User: The target is the propanediol utilization polyhedral body protein PduA, from the Klebsiella/Raoultella group.

Target sequence: MKSLGVIETRGLVAAVQAVDAACKSAGVSCIGYRKVGSGLVSVCFEGEISAIHTAIERGVAVAALIDPQVKSLTIARPERSVVDALSTLKGRPPRAERCRAA

Starting nanobody, numbered sequentially along the chain: QVQLQESGGGSVQAGGSLKLSCAASGRDSYIYAYGWFRQAPGQDREFVATIIFINIEFYADSVKGRFTISRDNAKNTGYLQMNSLKPEDTAVYYCAANTSDYVYYSYSYDYWGQGTQVTVSS

Backbone model:
Amino acid sequence: MKSLGVIETRGLVAAVQAVDAACKSAGVSCIGYRKVGSGLVSVCFEGEISAIHTAIERGVAVAALIDPQVKSLTIARPERSVVDALSTLKGRPPRAERCRAA
Amino acid sequence: QVQLQESGGGSVQAGGSLKLSCAASGRDSYIYAYGWFRQAPGQDREFVATIIFINIEFYADSVKGRFTISRDNAKNTGYLQMNSLKPEDTAVYYCAANTSDYVYYSYSYDYWGQGTQVTVSS
């Protein structure tokens, strides 16, 4: 069972740096990238849980130099529906971005 | 600790709309997921919708196309827009939230609100 890691940054530059650092530091694959609106960018990884922890740690550390409010999420045993939703190769969720303040 | 307070419930005629809000308060906690659940009298609590980190949305089949979940992280608030309401949607609606950056499965929720009544008349 592969685990998932997600890093959300403000700005594309931080996201690119996070992907680069994460993929160089551990045996993970980047499975998704999306702009989530309001300048927020997400990158998603899959791999074994220990590789995900290392990748997220490195990716966040590098991204934080550019975006100090970088956030991450680890999902140890994701349901298939979550994996499918995070993969940009499988199509995007129908809602492209956050609702603006109501 | 995070406290969740639902609002926006009330009574509406069938075919009407309501928008529920779930305001999260407490020490500086990032909300990684909001969920909405509902419970009608004599029924088990049922999943309605969730919005997960990076705005991935999931819906119960019974509400797809009618309900829209959203959130505003700047306001630490989740929302449920309910359109084309039916009497069957009558229930107490509960907000749930996850503040953990690590989840074992999807749809994990650490905190729950007290609920808000939604009543849909024929």

Reply: Every structure and binding outcome here comes from computation, and none is a measurement.

User: What does Phe53Tyr + Tyr59Trp + Val103Thr do to the binder?

Reply: It is predicted to bind far worse. Originally, Phe53 in CDR2 rests on target Val6, Glu8 and Lys71 through Leu73, while Tyr59 has no steady contact. Val103 in CDR3 touches target Ile75 and pairs its backbone with target Thr74 and Ala76. Added polarity at 53 or 103 may be costly, but the variant has no reliable pose to check.

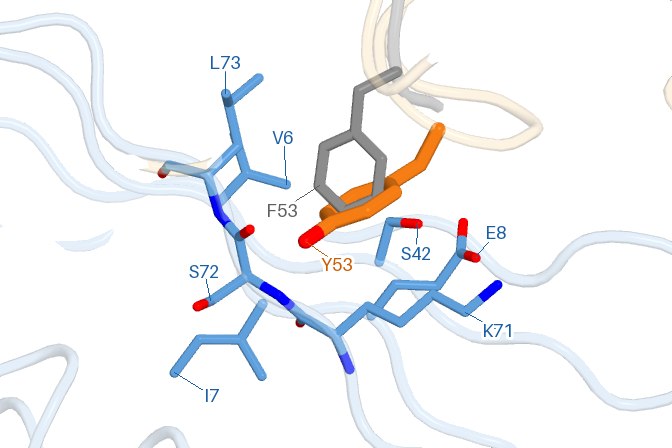
Phe53Tyr near target Val6, Glu8 and Leu73, with the old side chain gray, the new one orange and target residues blue. Throughout, dashed lines are the polar contacts of just the one model drawn; the description keeps to bonds found in a majority of the models.

User: And Ile54Thr + Tyr104Leu?

Reply: The calculation disfavors it. Binder Ile54 starts against target Val6, Ser42 and Leu86, and binder Tyr104 lies on target Ala76 and Arg77, hydrogen bonding to the latter. The variant's placement is too uncertain to show which substitution matters.

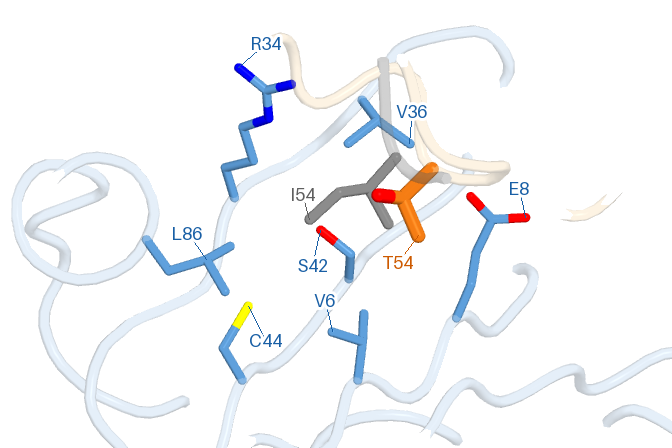
Ile54Thr near target Val6, Ser42 and Leu86.

User: How does Ile54Glu + Tyr102Phe + Ser106Pro fare?

Reply: It is predicted to bind worse. Binder Tyr102 originally contacts target His53, Thr74 and Ala76, and binder Ser106 meets target Glu79. Proline removes a backbone hydrogen bond donor and glutamate adds charge, but without a dependable pose neither can be blamed.

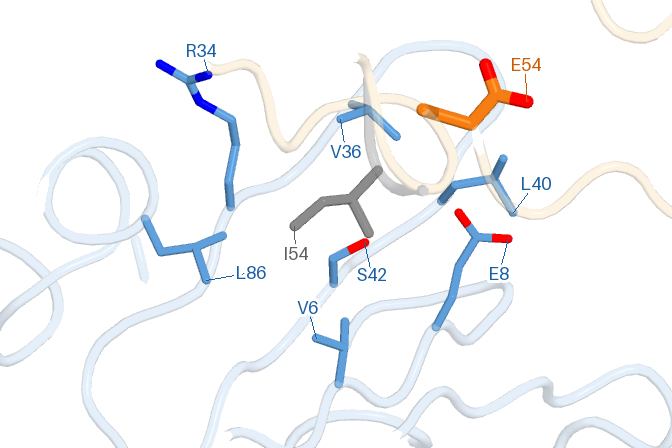
Ile54Glu near target Val6, Glu8 and Leu86.

User: What about Ile54Asp alone?

Reply: Predicted binding is about the same, so the start remains the working design. Binder Asp54 trades isoleucine's contacts for target Leu40 and sits near the like charge of target Glu8. Binder Asn55 gains a backbone hydrogen bond to target Arg34, while binder Tyr32 loses one to target Ser72. Gains and losses may cancel.

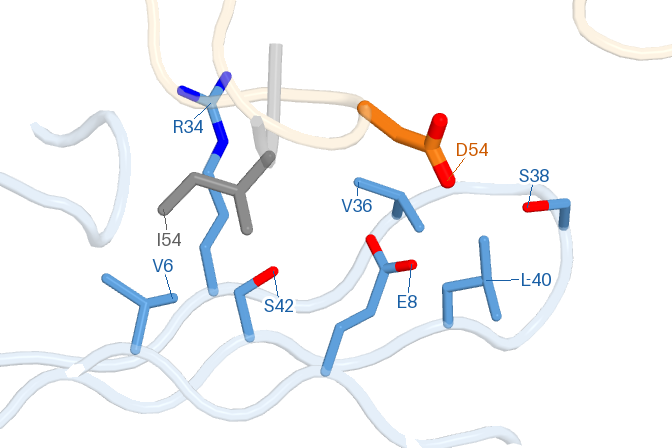
Ile54Asp near target Glu8, Arg34 and Leu40.

User: What happens with Tyr102Met + Tyr107Asn?

Reply: The calculation strongly disfavors it. CDR3 gives up the rings that lie against target His53, Thr74 and Ala76 (Tyr102) and target Glu79 (Tyr107). Their broad surfaces may matter, though no trustworthy pose emerges to confirm it.

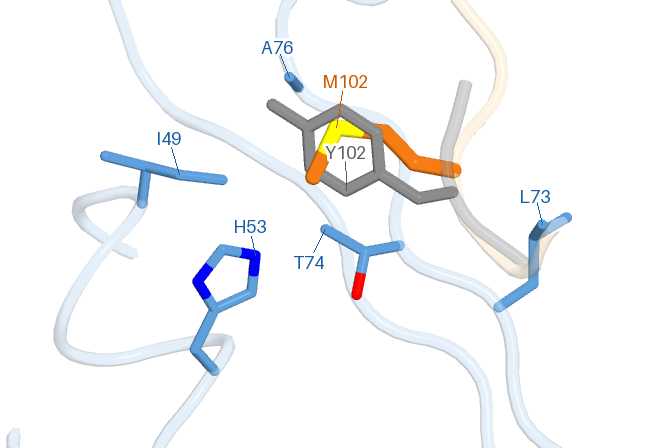
Tyr102Met near target His53, Thr74 and Ala76.

User: And Phe58Ile?

Reply: This is predicted to bind better and becomes the working design. In CDR2, Phe58 touches the target's helical Ser81 and Val82, whereas Ile58 touches only Val82. Binder Tyr107 gains a hydrogen bond to target Ser81, and binder Ile54 shifts toward target Val36 and Leu40. The smaller side chain may let the loops settle more comfortably.

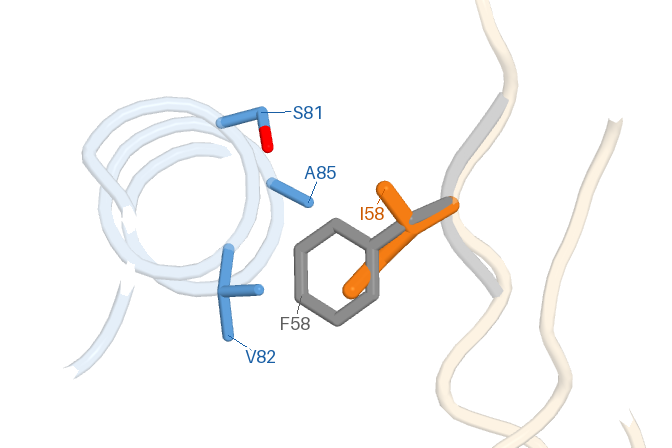
Phe58Ile near target Ser81, Val82 and Ala85, with the old binder laid onto the new pose.

User: What does Tyr105Leu do?

Reply: The calculation disfavors it. Both side chains at this CDR3 position lie against target Arg77, so the contacts don't explain the difference. An aromatic ring may suit arginine's flat, charged end better.

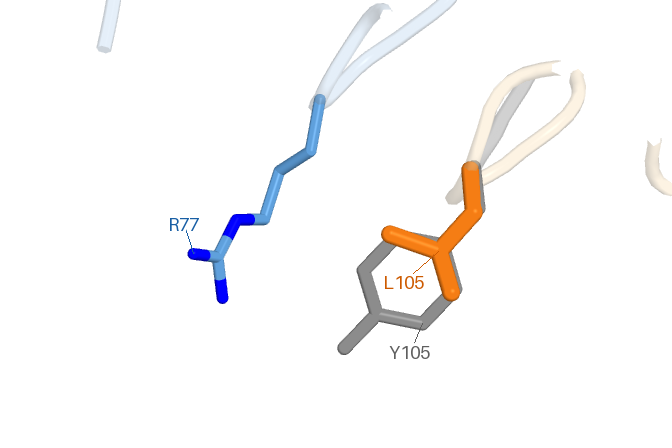
Tyr105Leu beside target Arg77.

User: How about Ile58Leu?

Reply: The prediction is essentially unchanged, and Ile58 stays. Leucine keeps target Val82 and adds target Ser81, while binder Ile54 moves back toward target Val6 and Ser42. Either aliphatic shape seems to fit.

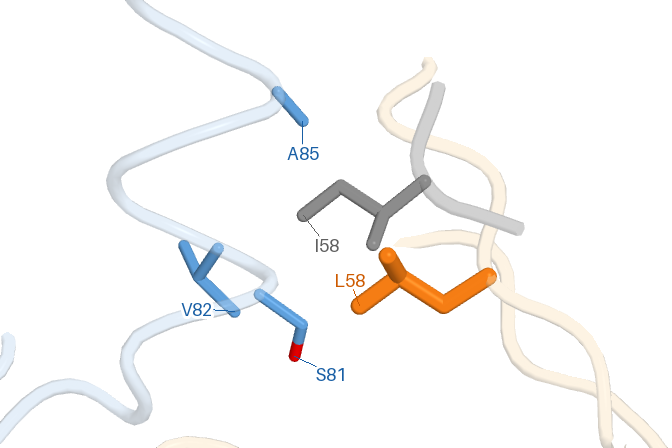
Ile58Leu near target Ser81, Val82 and Ala85.

User: And Tyr30Asp + Ile54Tyr?

Reply: The pair is predicted to bind worse. In CDR1, Asp30 forms a salt bridge with target Lys71 but loses tyrosine's hydrogen bond to target Glu8. Binder Tyr54 keeps target Leu40, losing target Val36 and a backbone bond to Glu8. The salt bridge apparently cannot offset these losses.

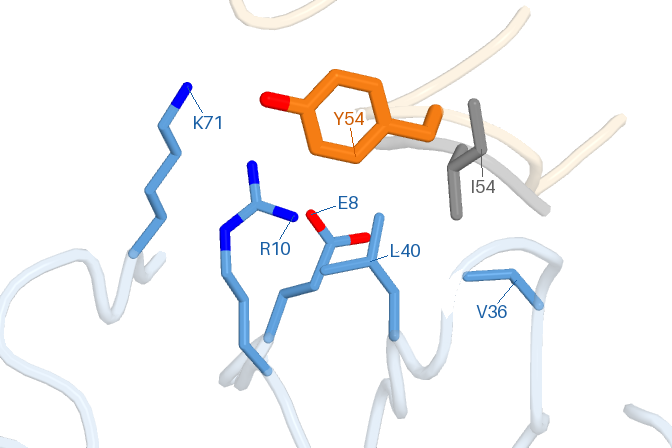
Ile54Tyr near target Glu8, Val36 and Leu40.

User: What comes of Asp101Met + Tyr104Phe?

Reply: It is disfavored by the calculation. Binder Met101 preserves the backbone pairing with target Thr74. Binder Phe104 still touches target Ala76, but loses tyrosine's packing on target Arg77 and its backbone bonds to both. That loosening could matter, although this step isolates neither substitution.

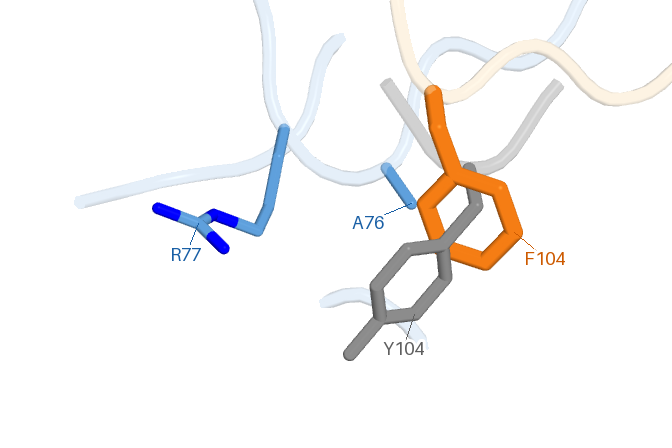
Tyr104Phe near target Ala76 and Arg77.

User: What about Ser106Leu?

Reply: The calculation favors it, and it joins the working design. Binder Ser106 touches target Glu79 and hydrogen bonds to its backbone. Leu106 bonds to Glu79 through its own backbone and reaches target Ile75 and Val82. Covering that hydrophobic patch probably explains the gain.

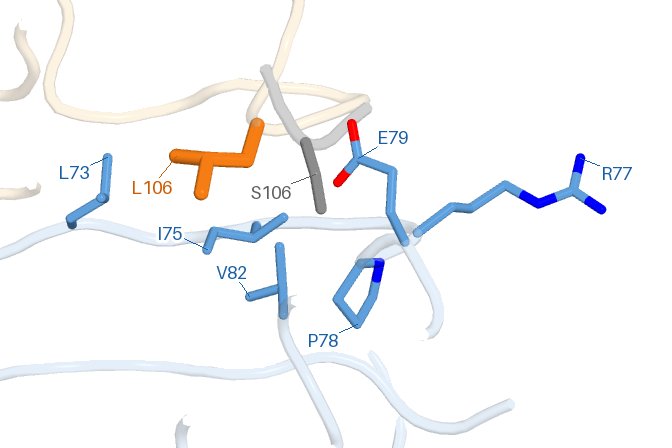
Ser106Leu near target Ile75, Glu79 and Val82.

User: And Ser108Glu?

Reply: It is predicted to bind far worse. Neither side chain at this CDR3 position touches the target steadily, yet binder Tyr105 loses contact with target Glu79, and binder Leu106 loses its backbone bond there. The effect looks indirect, perhaps through charge repulsion or loop shape.

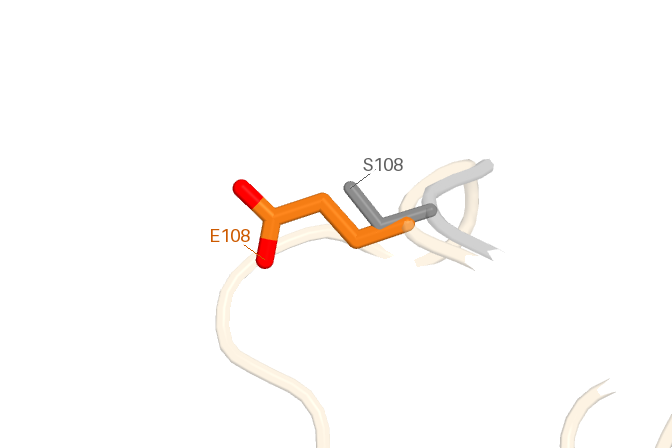
Ser108Glu, with no target residue close enough to draw.

User: How does Tyr104Asp do?

Reply: Predicted binding holds about level, so Tyr104 stays. Aspartate loses the ring's packing on target Ala76 and Arg77 and a hydrogen bond to Arg77, but retains the backbone pairing with it. The ring seems dispensable here.

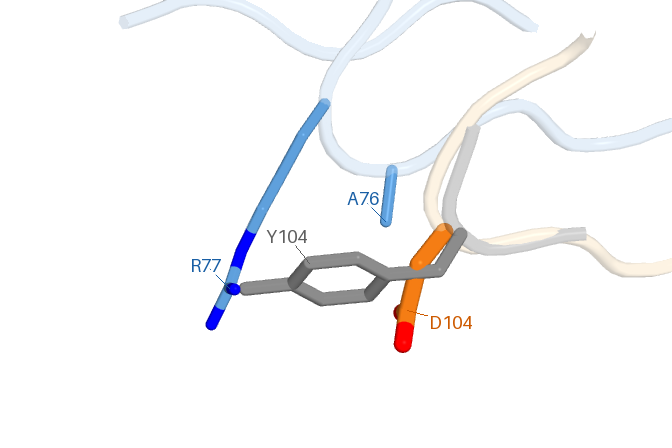
Tyr104Asp near target Ala76 and Arg77.

User: What about Tyr107Arg?

Reply: The calculation disfavors it. Binder Arg107 keeps the backbone bond to target Glu79 and adds a salt bridge there. However, tyrosine's packing on target Glu79 and Val82 and its hydrogen bond to target Ser81 disappear. That fit seems worth more than the charge pair.

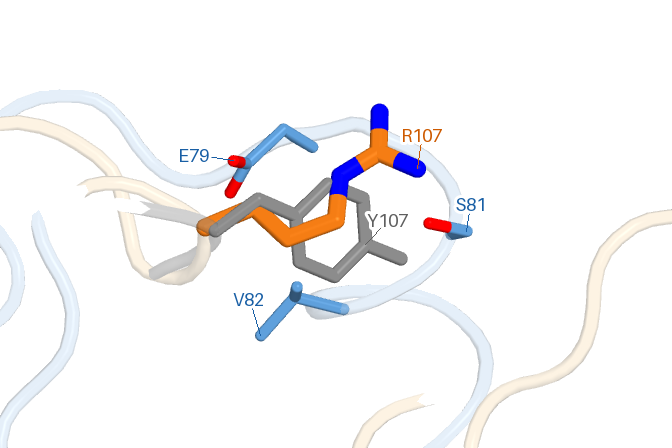
Tyr107Arg near target Glu79, Ser81 and Val82.

User: And Tyr104Lys?

Reply: The prediction barely moves, and the working design stands. Binder Lys104 loses target Ala76 but lies along target Arg77 despite their like charges, keeping the backbone pairing. With either charge tolerated, the backbone probably matters most here.

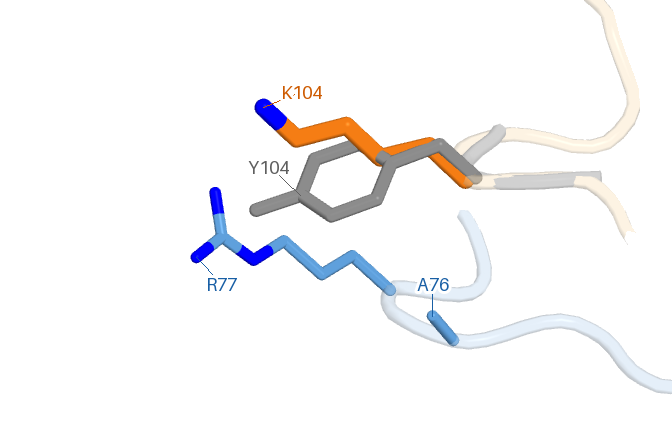
Tyr104Lys near target Ala76 and Arg77.

User: What does Val103His do?

Reply: It is predicted to bind much worse, with no reliable pose. Binder Val103 rests on target Ile75 between backbone bonds to target Thr74 and Ala76. Valine suits such strand pairing, which a larger, polar histidine may disrupt. The earlier variant containing Thr103 also fared poorly, though it carried other substitutions.

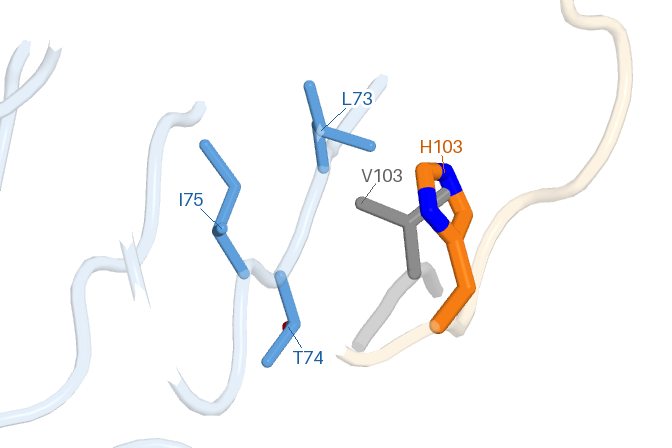
Val103His near target Leu73, Thr74 and Ile75, with the variant laid onto the earlier design's pose.

User: How about Ile54Asp + Asn55Ser + Tyr104Asp?

Reply: The calculation favors this combination, which becomes the working design. Binder Asn55 only grazes target Arg34 and Val36, whereas Ser55 packs on Val36 and hydrogen bonds with target Glu8, Arg34 and Ser42. Binder Asp54 swaps isoleucine's packing for target Leu40 and a backbone bond to Glu8, despite their like charges. Binder Asp104 keeps only the backbone pairing with target Arg77. Each aspartate alone made little difference earlier, which suggests a role for Ser55 without isolating it.

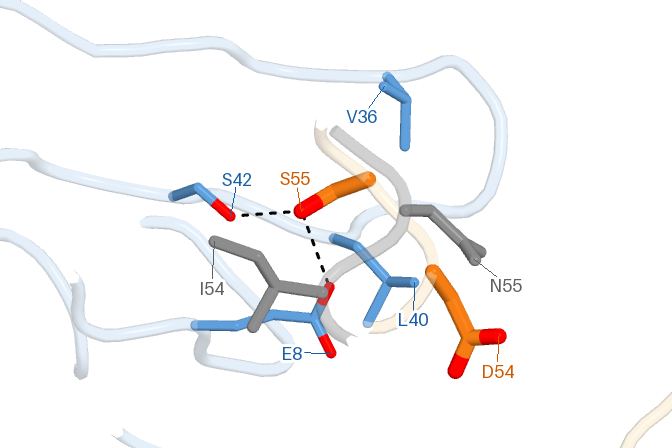
Ile54Asp and Asn55Ser near target Glu8, Val36, Leu40 and Ser42, with the old binder laid onto the new pose.

User: And Phe53Leu + Ser108Glu?

Reply: The pair is predicted to bind better and is carried forward. Binder Leu53 loses target Val6 but keeps target Glu8 and Lys71 through Leu73. Binder Ser108 barely reaches target Glu79, and Glu108 has no steady contact. The contacts don't explain the gain. Ser108Glu alone was strongly disfavored in an earlier design, so leucine may compensate, or the changed surroundings may accommodate glutamate.

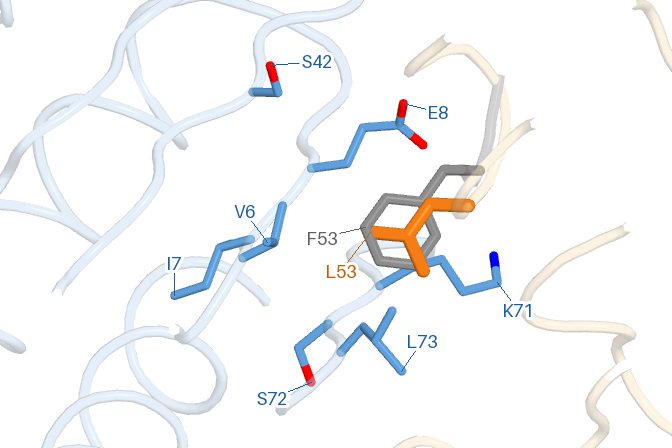
Phe53Leu near target Val6, Glu8, Lys71 and Leu73.

User: Which design comes out best, and what does this target want?

Reply: The best carries Phe53Leu + Ile54Asp + Asn55Ser + Phe58Ile + Tyr104Asp + Ser106Leu + Ser108Glu. It is predicted to bind far better than the start, with a confidently modelled interface.

Final sequence: QVQLQESGGGSVQAGGSLKLSCAASGRDSYIYAYGWFRQAPGQDREFVATIILDSIEIYADSVKGRFTISRDNAKNTGYLQMNSLKPEDTAVYYCAANTSDYVDYLYEYDYWGQGTQVTVSS

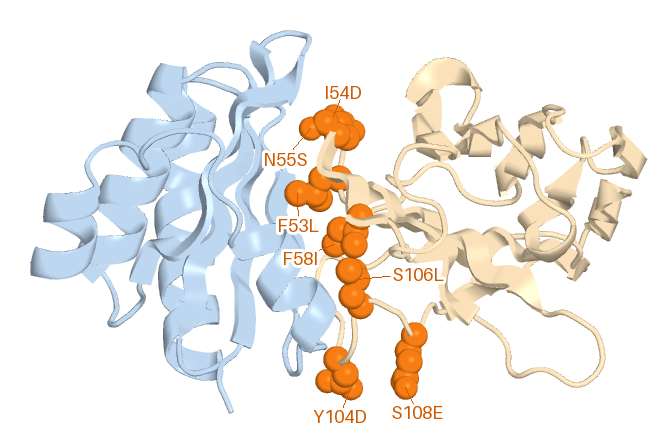
The whole final complex, with the target pale blue, the binder pale orange and side chains that differ from the start as orange spheres.

The predictions favor a CDR3 that pairs its backbone, at binder positions 101, 103 and 104, with target Thr74, Ala76 and Arg77. They favor compact valine at 103, leucine at 106 to cover target Ile75 and Val82, and tyrosines at 105 and 107 against target Arg77 and Glu79. Binder Tyr102 stays on target Thr74 and Ala76, while position 104 accepts either charge.

In CDR2, they favor an aliphatic residue at 58 beside the target's helix. The best design also has hydrophobic Leu53 against target Leu73, Asp54 in a salt bridge with target Arg10, and small, polar Ser55 bonding to target Glu8, although these enter only in combinations.

The predictions argue against histidine at binder position 103, leucine at 105 and trading Tyr107 for a salt bridge. Glutamate at 108 calls for caution, since it is favored only alongside other substitutions.